# Binder variants against an ArsR family regulator

The target is an ArsR family transcriptional regulator from Archaeoglobi.

Target sequence: MNHMVEELTEKEERIVQLLSETGLNRNIAKVVVFLAKAGEAVSRDIERAANLRQPEVSLAMKDLKEWGWIKERELKKKGKGRPLKCYKLTRDLKEIVSELVQNKKEEIKKIEKDLEELEKLVGLK

Starting binder: MTEPQLVDRLEALLGRQKTLMKEMKPLAAFIFELIRTGSASNAEIQGFVKELRRKYDEFKRVERQAQETIAAIAAL

Co-folded model of the target and the binder:
Amino acid sequence: MNHMVEELTEKEERIVQLLSETGLNRNIAKVVVFLAKAGEAVSRDIERAANLRQPEVSLAMKDLKEWGWIKERELKKKGKGRPLKCYKLTRDLKEIVSELVQNKKEEIKKIEKDLEELEKLVGLK
Amino acid sequence: MTEPQLVDRLEALLGRQKTLMKEMKPLAAFIFELIRTGSASNAEIQGFVKELRRKYDEFKRVERQAQETIAAIAAL
Repeated sequence: MNHMVEELTEKEERIVQLLSETGLNRNIAKVVVFLAKAGEAVSRDIERAANLRQPEVSLAMKDLKEWGWIKERELKKKGKGRPLKCYKLTRDLKEIVSELVQNKKEEIKKIEKDLEELEKLVGLK
Repeated sequence: MTEPQLVDRLEALLGRQKTLMKEMKPLAAFIFELIRTGSASNAEIQGFVKELRRKYDEFKRVERQAQETIAAIAAL
């Protein structure tokens, strides 16, 4: 269908919001949710589906590549114009959620340790 | 509660956890700095430590409520 690249649904936007609340930047969360749905997509599809401008998508893809959460390949080599780049997740949505939850658990553990140390230092426990 | 209500509740709980974490990290660092520099009385530092304890305790309550909400959604 020529409209396979539809905006994220209300349900998908709720998933975006939940990912954002676990610590993921909202634009990145939109890209992740769309790629999980589409399997693989070019940047223009991501821009349309996530309602993001090209610079916002570019920044999100840079971070996702740095984290190892996406990989890219070229669709068109040689011929007319430059090759299109296509992107897909290297981890499914469940794996991404697990990593975010684990990072949060590590952060709160550090706070707990610091708090206990501080309480001892100042004579509260 | 309906599923949309439970999802709304979960979203709010996760948002509160995010806010608490953003507040606790710099507060802890601030308290360590006060101790390191000798910039405040013990009583003043105790007040800040009690505030950090209150935020941490709220974080843990919210964490439990979020887990319960997830379980309620799964039971539908």

All structures and outcomes are computed rather than measured, with each effect drawn from a comparison of predicted interfaces.

## R53Y and Y56R

Binder R53 forms a salt bridge with target E119, and binder Y56 hydrogen-bonds to target E112. What happens when R53Y and Y56R swap them?

The calculation disfavors this candidate, so the starting binder remains the working design. Y53 hydrogen-bonds to target E119 and R56 pairs with target E112, but the original arrangement apparently fits better.

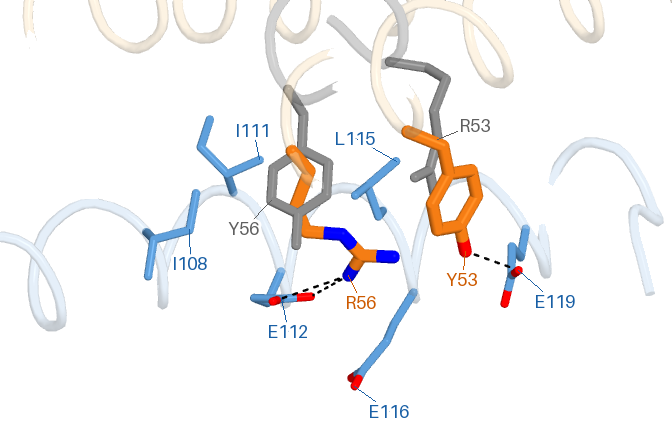
R53Y and Y56R near target E112, L115 and E119, with old side chains gray, new ones orange and target residues blue. In every panel, a dashed line is a polar contact in that particular model; the description keeps to bonds found in a majority of the models.

## K50T and R53M

Binder K50 touches target L124, while R53 reaches target L115 and E119. How do K50T and R53M fare?

This candidate is a poorer predicted binder and is dropped. T50 makes no lasting contact, and neutral M53 keeps its neighbors without the salt bridge. Either loss could be responsible.

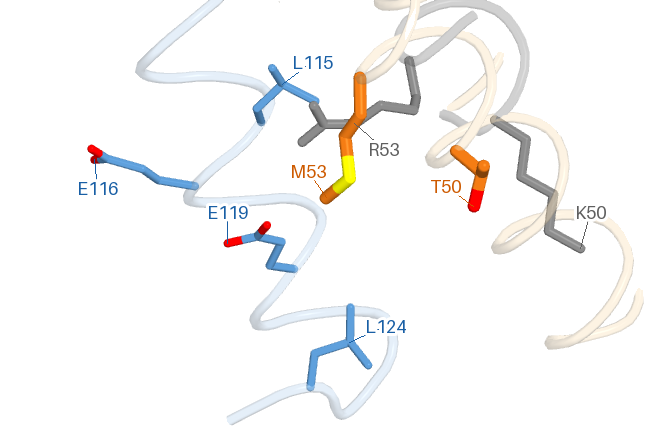
K50T and R53M near target L115, E119 and L124.

## K50R and F59Y

Binder K50 meets target L124, and F59 rests against target K104 and I108. What follows from K50R and F59Y?

The candidate is predicted to bind better and becomes the working design. R50 retains target L124 and Y59 target I108. Elsewhere, binder Q17 gains a hydrogen bond to target K104, and binder M21 reaches target I111, suggesting a closer fit.

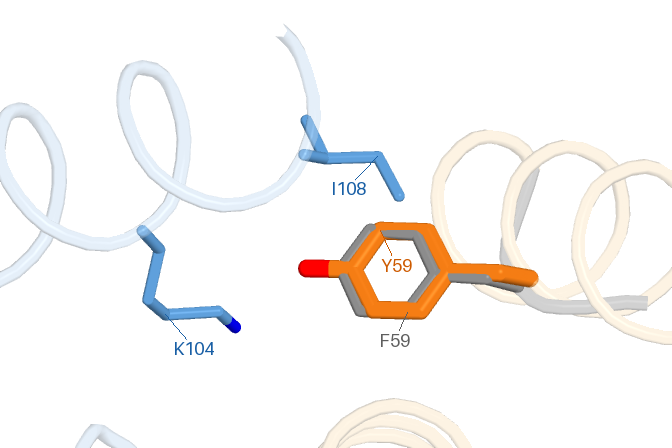
F59Y near target K104 and I108.

## M21H and M24Y

Binder M21 lies against target E107, I108 and I111, and M24 also touches I111. What do M21H and M24Y do?

Predicted binding worsens, so both methionines stay. Y24 still contacts target I111, but H21 only grazes target E107. Polar histidine probably covers the isoleucines poorly, although its effect is not isolated.

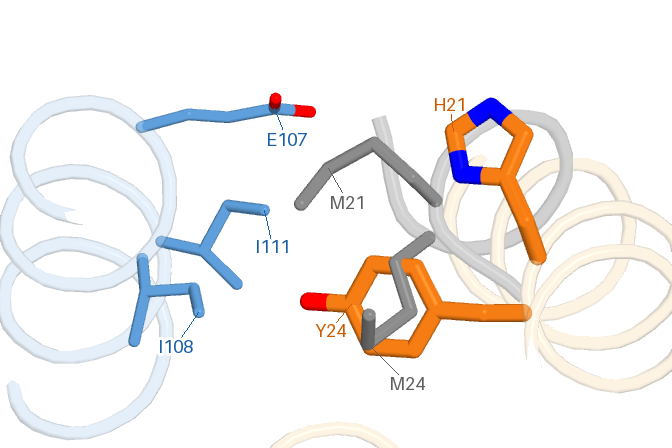
M21H and M24Y near target E107, I108 and I111.

## G15S and F32L

Binder G15 skims target E21, while F32 spans target D114, E117 and L118. How does a candidate with G15S and F32L compare?

The calculation has no clear preference, and the working design stands. S15 remains peripheral and L32 contacts only target L118, so the ring's wider reach seems dispensable.

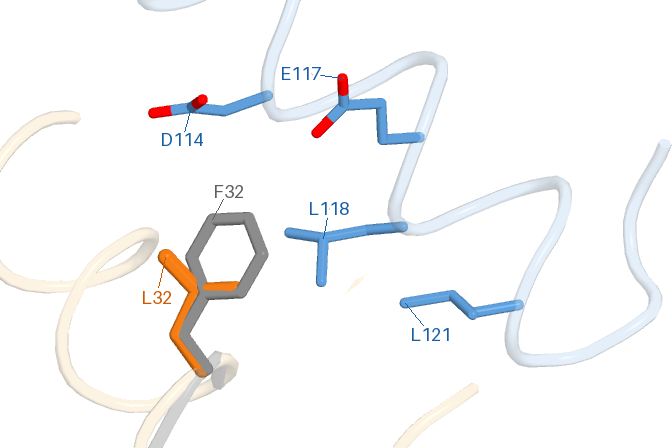
F32L near target D114, E117 and L118.

## F32Y and Q46R

Binder F32 adjoins target E117, and Q46 hydrogen-bonds to the backbone of target V122. What comes of F32Y and Q46R?

Predicted binding is about the same, and neither is kept. Y32 adds a hydrogen bond to target E117, and R46 one to the backbone of target G123. Binder N42 loses its bond to target V122, possibly offsetting them.

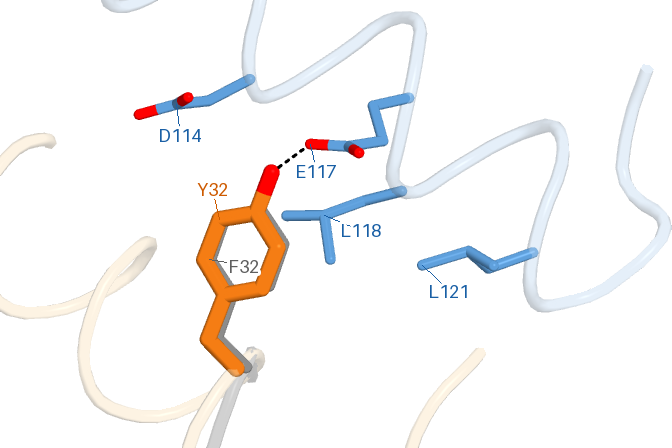
F32Y near target D114, E117 and L118.

## I31M and Y59N

Binder I31 contacts target L118, and Y59 covers target I108. Where do I31M and Y59N leave the design?

It is predicted to bind worse, so both are discarded. M31 still meets target L118, whereas N59 scarcely reaches target I108 and binder Q17 loses its bond to target K104. Removing the large ring is a plausible cause.

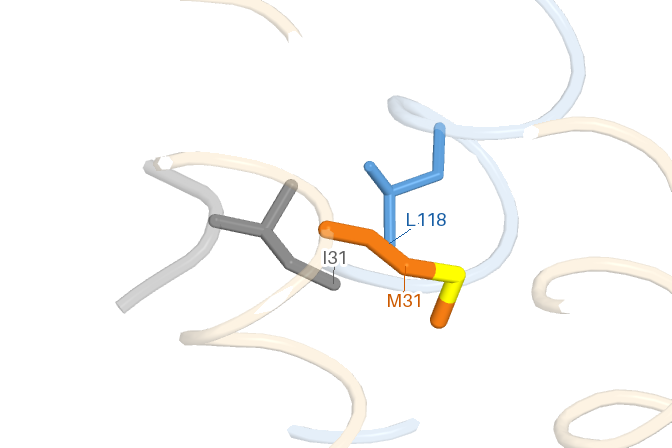
I31M near target L118.

## I35L and Q46H

Binder I35 touches target L121, and Q46 lies along target V122 and L124. Do I35L and Q46H matter?

The result is a comparable predicted binder and is not adopted. L35 makes only glancing contacts, while H46 keeps the backbone bond to target V122 but loses L124. These thinner contacts do not explain the unchanged outcome.

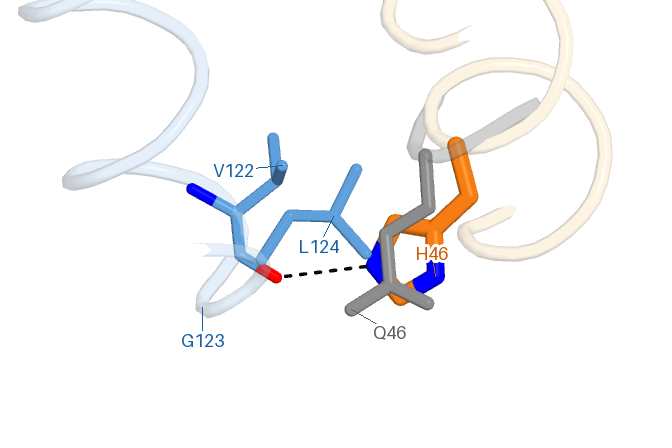
Q46H near target V122, G123 and L124.

## L10F and Q46E

Binder L10 sits against target L18, and Q46 donates a hydrogen bond to target V122. What is the effect of L10F and Q46E?

Predicted binding hardly changes, leaving the working design in place. F10 only brushes target L18, and E46 touches target L124 without the backbone bond, which therefore appears nonessential.

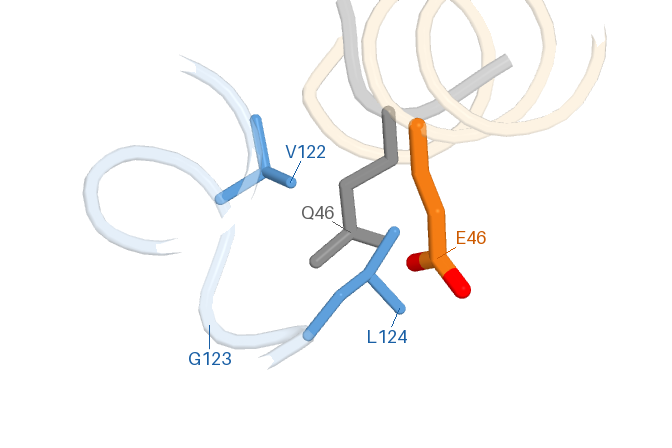
Q46E near target V122, G123 and L124.

## D8Y and I31V

Binder D8 pairs with target R14, and I31 meets target L118. How does the calculation treat D8Y and I31V?

They are neither favored nor disfavored, and are left out. Y8 gives up the salt bridge, which may be worth little if exposed to water. The smaller V31 still reaches target L118.

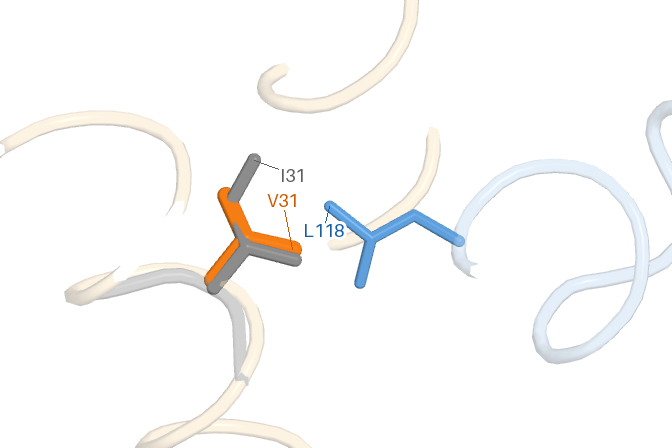
I31V near target L118.

## N42D and R53E

Binder N42 hydrogen-bonds to the backbone of target V122, and R53 pairs with target E119. What if N42D and R53E make both acidic?

The calculation disfavors the pair, which is set aside. D42 has no stable contact, and E53 keeps target L115 but puts a negative charge beside target E119. Repulsion probably contributes.

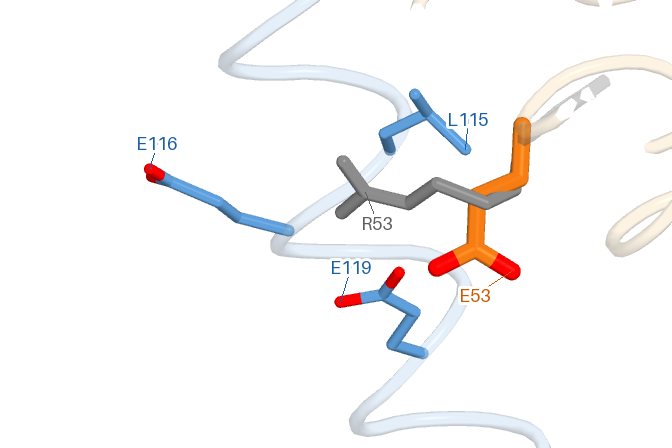
R53E near target L115, E116 and E119.

## M21K

Binder M21 covers target E107, I108 and I111. What does M21K do alone?

It yields a poorer predicted binder, so methionine remains. K21 forms a salt bridge with target E107 but leaves the isoleucines, while binder K25 loses its own bridge to that glutamate. As with histidine, lost hydrophobic contact is the likely cost.

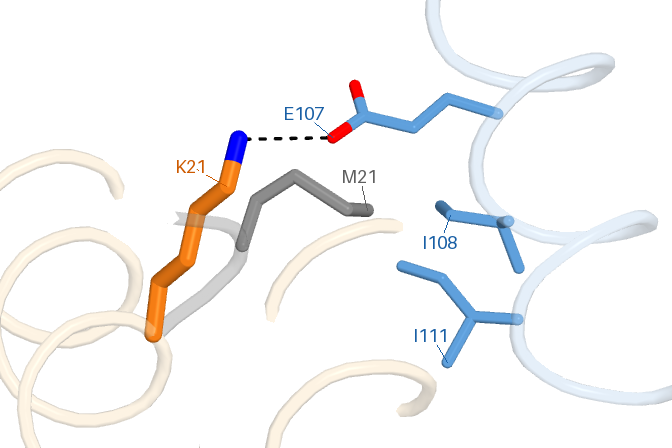
M21K near target E107, I108 and I111.

## A28V and R50K

Binder A28 just reaches target L118, and R50 rests on target L124. How do A28V and R50K compare?

The candidate is predicted to bind about equally well, and the working design retains A28 and R50. V28 meets target D114, and K50 keeps target L124. This hints, without proof, that F59Y mattered more than K50R earlier.

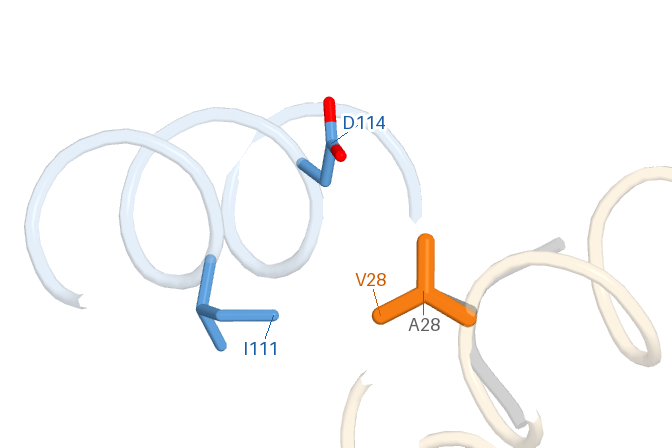
A28V near target I111 and D114.

## K25H and K60M

Binder K25 forms a salt bridge with target E107, while K60 grazes target I108. What results from K25H and K60M?

The calculation favors these replacements, and both enter the working design. H25 hydrogen-bonds to target E107 and leans on target I111, while M60 stays marginal. Binder E63 also gains a salt bridge with target K104. The new contacts may help, but neither replacement can be credited alone.

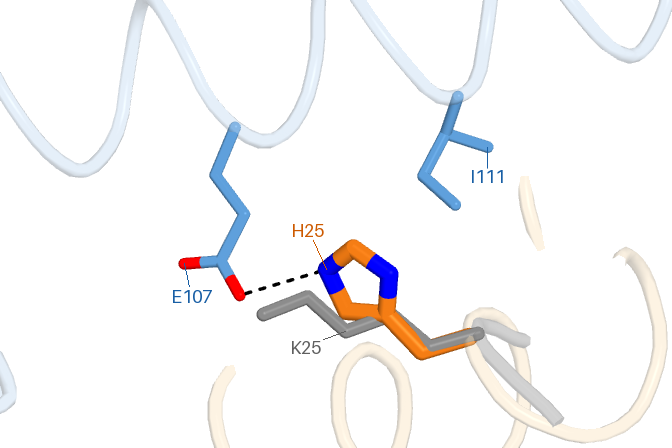
K25H near target E107 and I111.

## L10S and A28S

Binder L10 contacts target L18, and A28 skims target L118. What happens with L10S and A28S?

This candidate is predicted to bind worse and is dropped. S28 hydrogen-bonds to target D114, but S10 hardly reaches target L18. The lost nonpolar contact may outweigh the new bond.

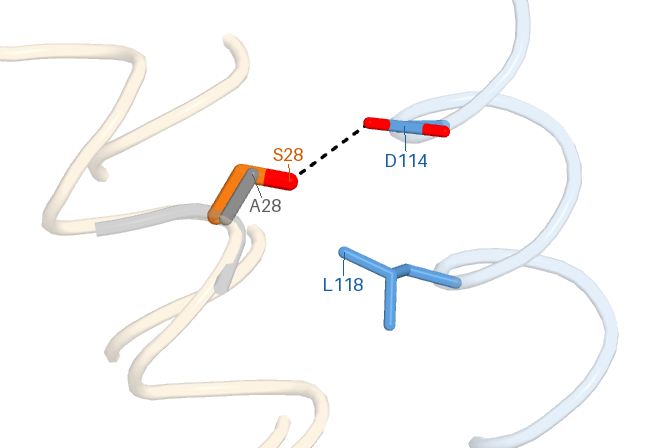
A28S near target D114 and L118.

## E11I

Binder E11 lies against target R14, Q17 and L18, forming a salt bridge with that arginine. How does E11I fare?

A better predicted binder results and becomes the working design. I11 keeps the same neighbors without the bridge. Isoleucine probably suits target L18 better, and it removes a negative charge that lay near target E21 in the starting model.

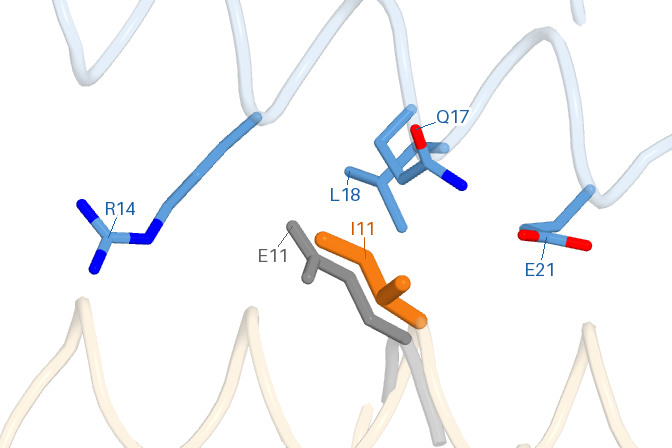
E11I near target R14, Q17, L18 and E21.

## L10R and F32I

Binder L10 touches target L18, and F32 covers target D114, E117 and L118. What do L10R and F32I bring?

They are disfavored by the calculation and not kept. R10 still meets target L18, but binder V7 loses it, and I32 only brushes target L118. Since leucine at position 32 keeps that contact and is tolerated, looser packing at either site may be responsible.

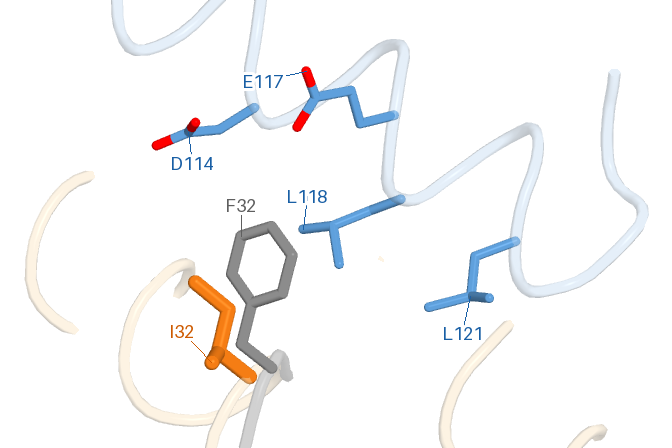
F32I near target D114, E117 and L118.

## The design with E11I, K25H, K50R, F59Y and K60M

The best design overall is predicted to bind far better than the start, and its interface is modelled with confidence.

Final binder: MTEPQLVDRLIALLGRQKTLMKEMHPLAAFIFELIRTGSASNAEIQGFVRELRRKYDEYMRVERQAQETIAAIAAL

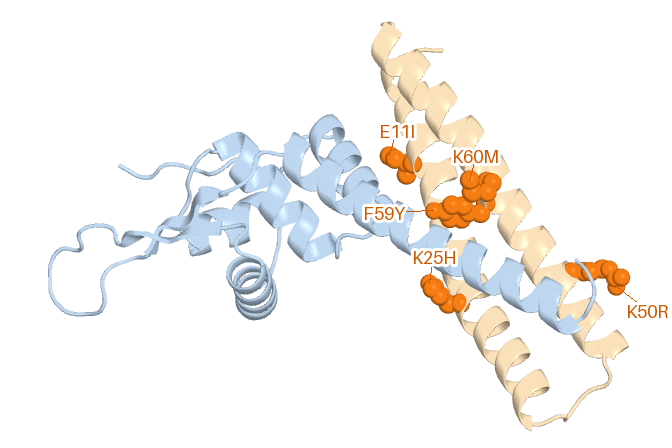
The final complex, with the target pale blue, the binder pale orange and side chains that differ from the start as orange spheres.

## What this target wants

The predictions favor nonpolar cover along the target's helices. On the binder's first helix, that means L10 and I11 against target L18, M21 and M24 around target I111, and I31 and F32 against target L118. On the second, it means aromatic Y56 and Y59 against target I108. Single replacements make the evidence clearest at positions 11 and 21.

Among polar contacts, the favored design has positive R53 facing target E119, H25 bonded to target E107, and binder Q17 and E63 engaging target K104. Binder position 46 appears to accept varied polar side chains.

The predictions argue against lysine or histidine at binder position 21. Less certainly, they argue against losing the positive charge at 53 or placing small polar residues at 10 and 59. A new hydrogen bond or salt bridge does not appear to repay lost hydrophobic packing.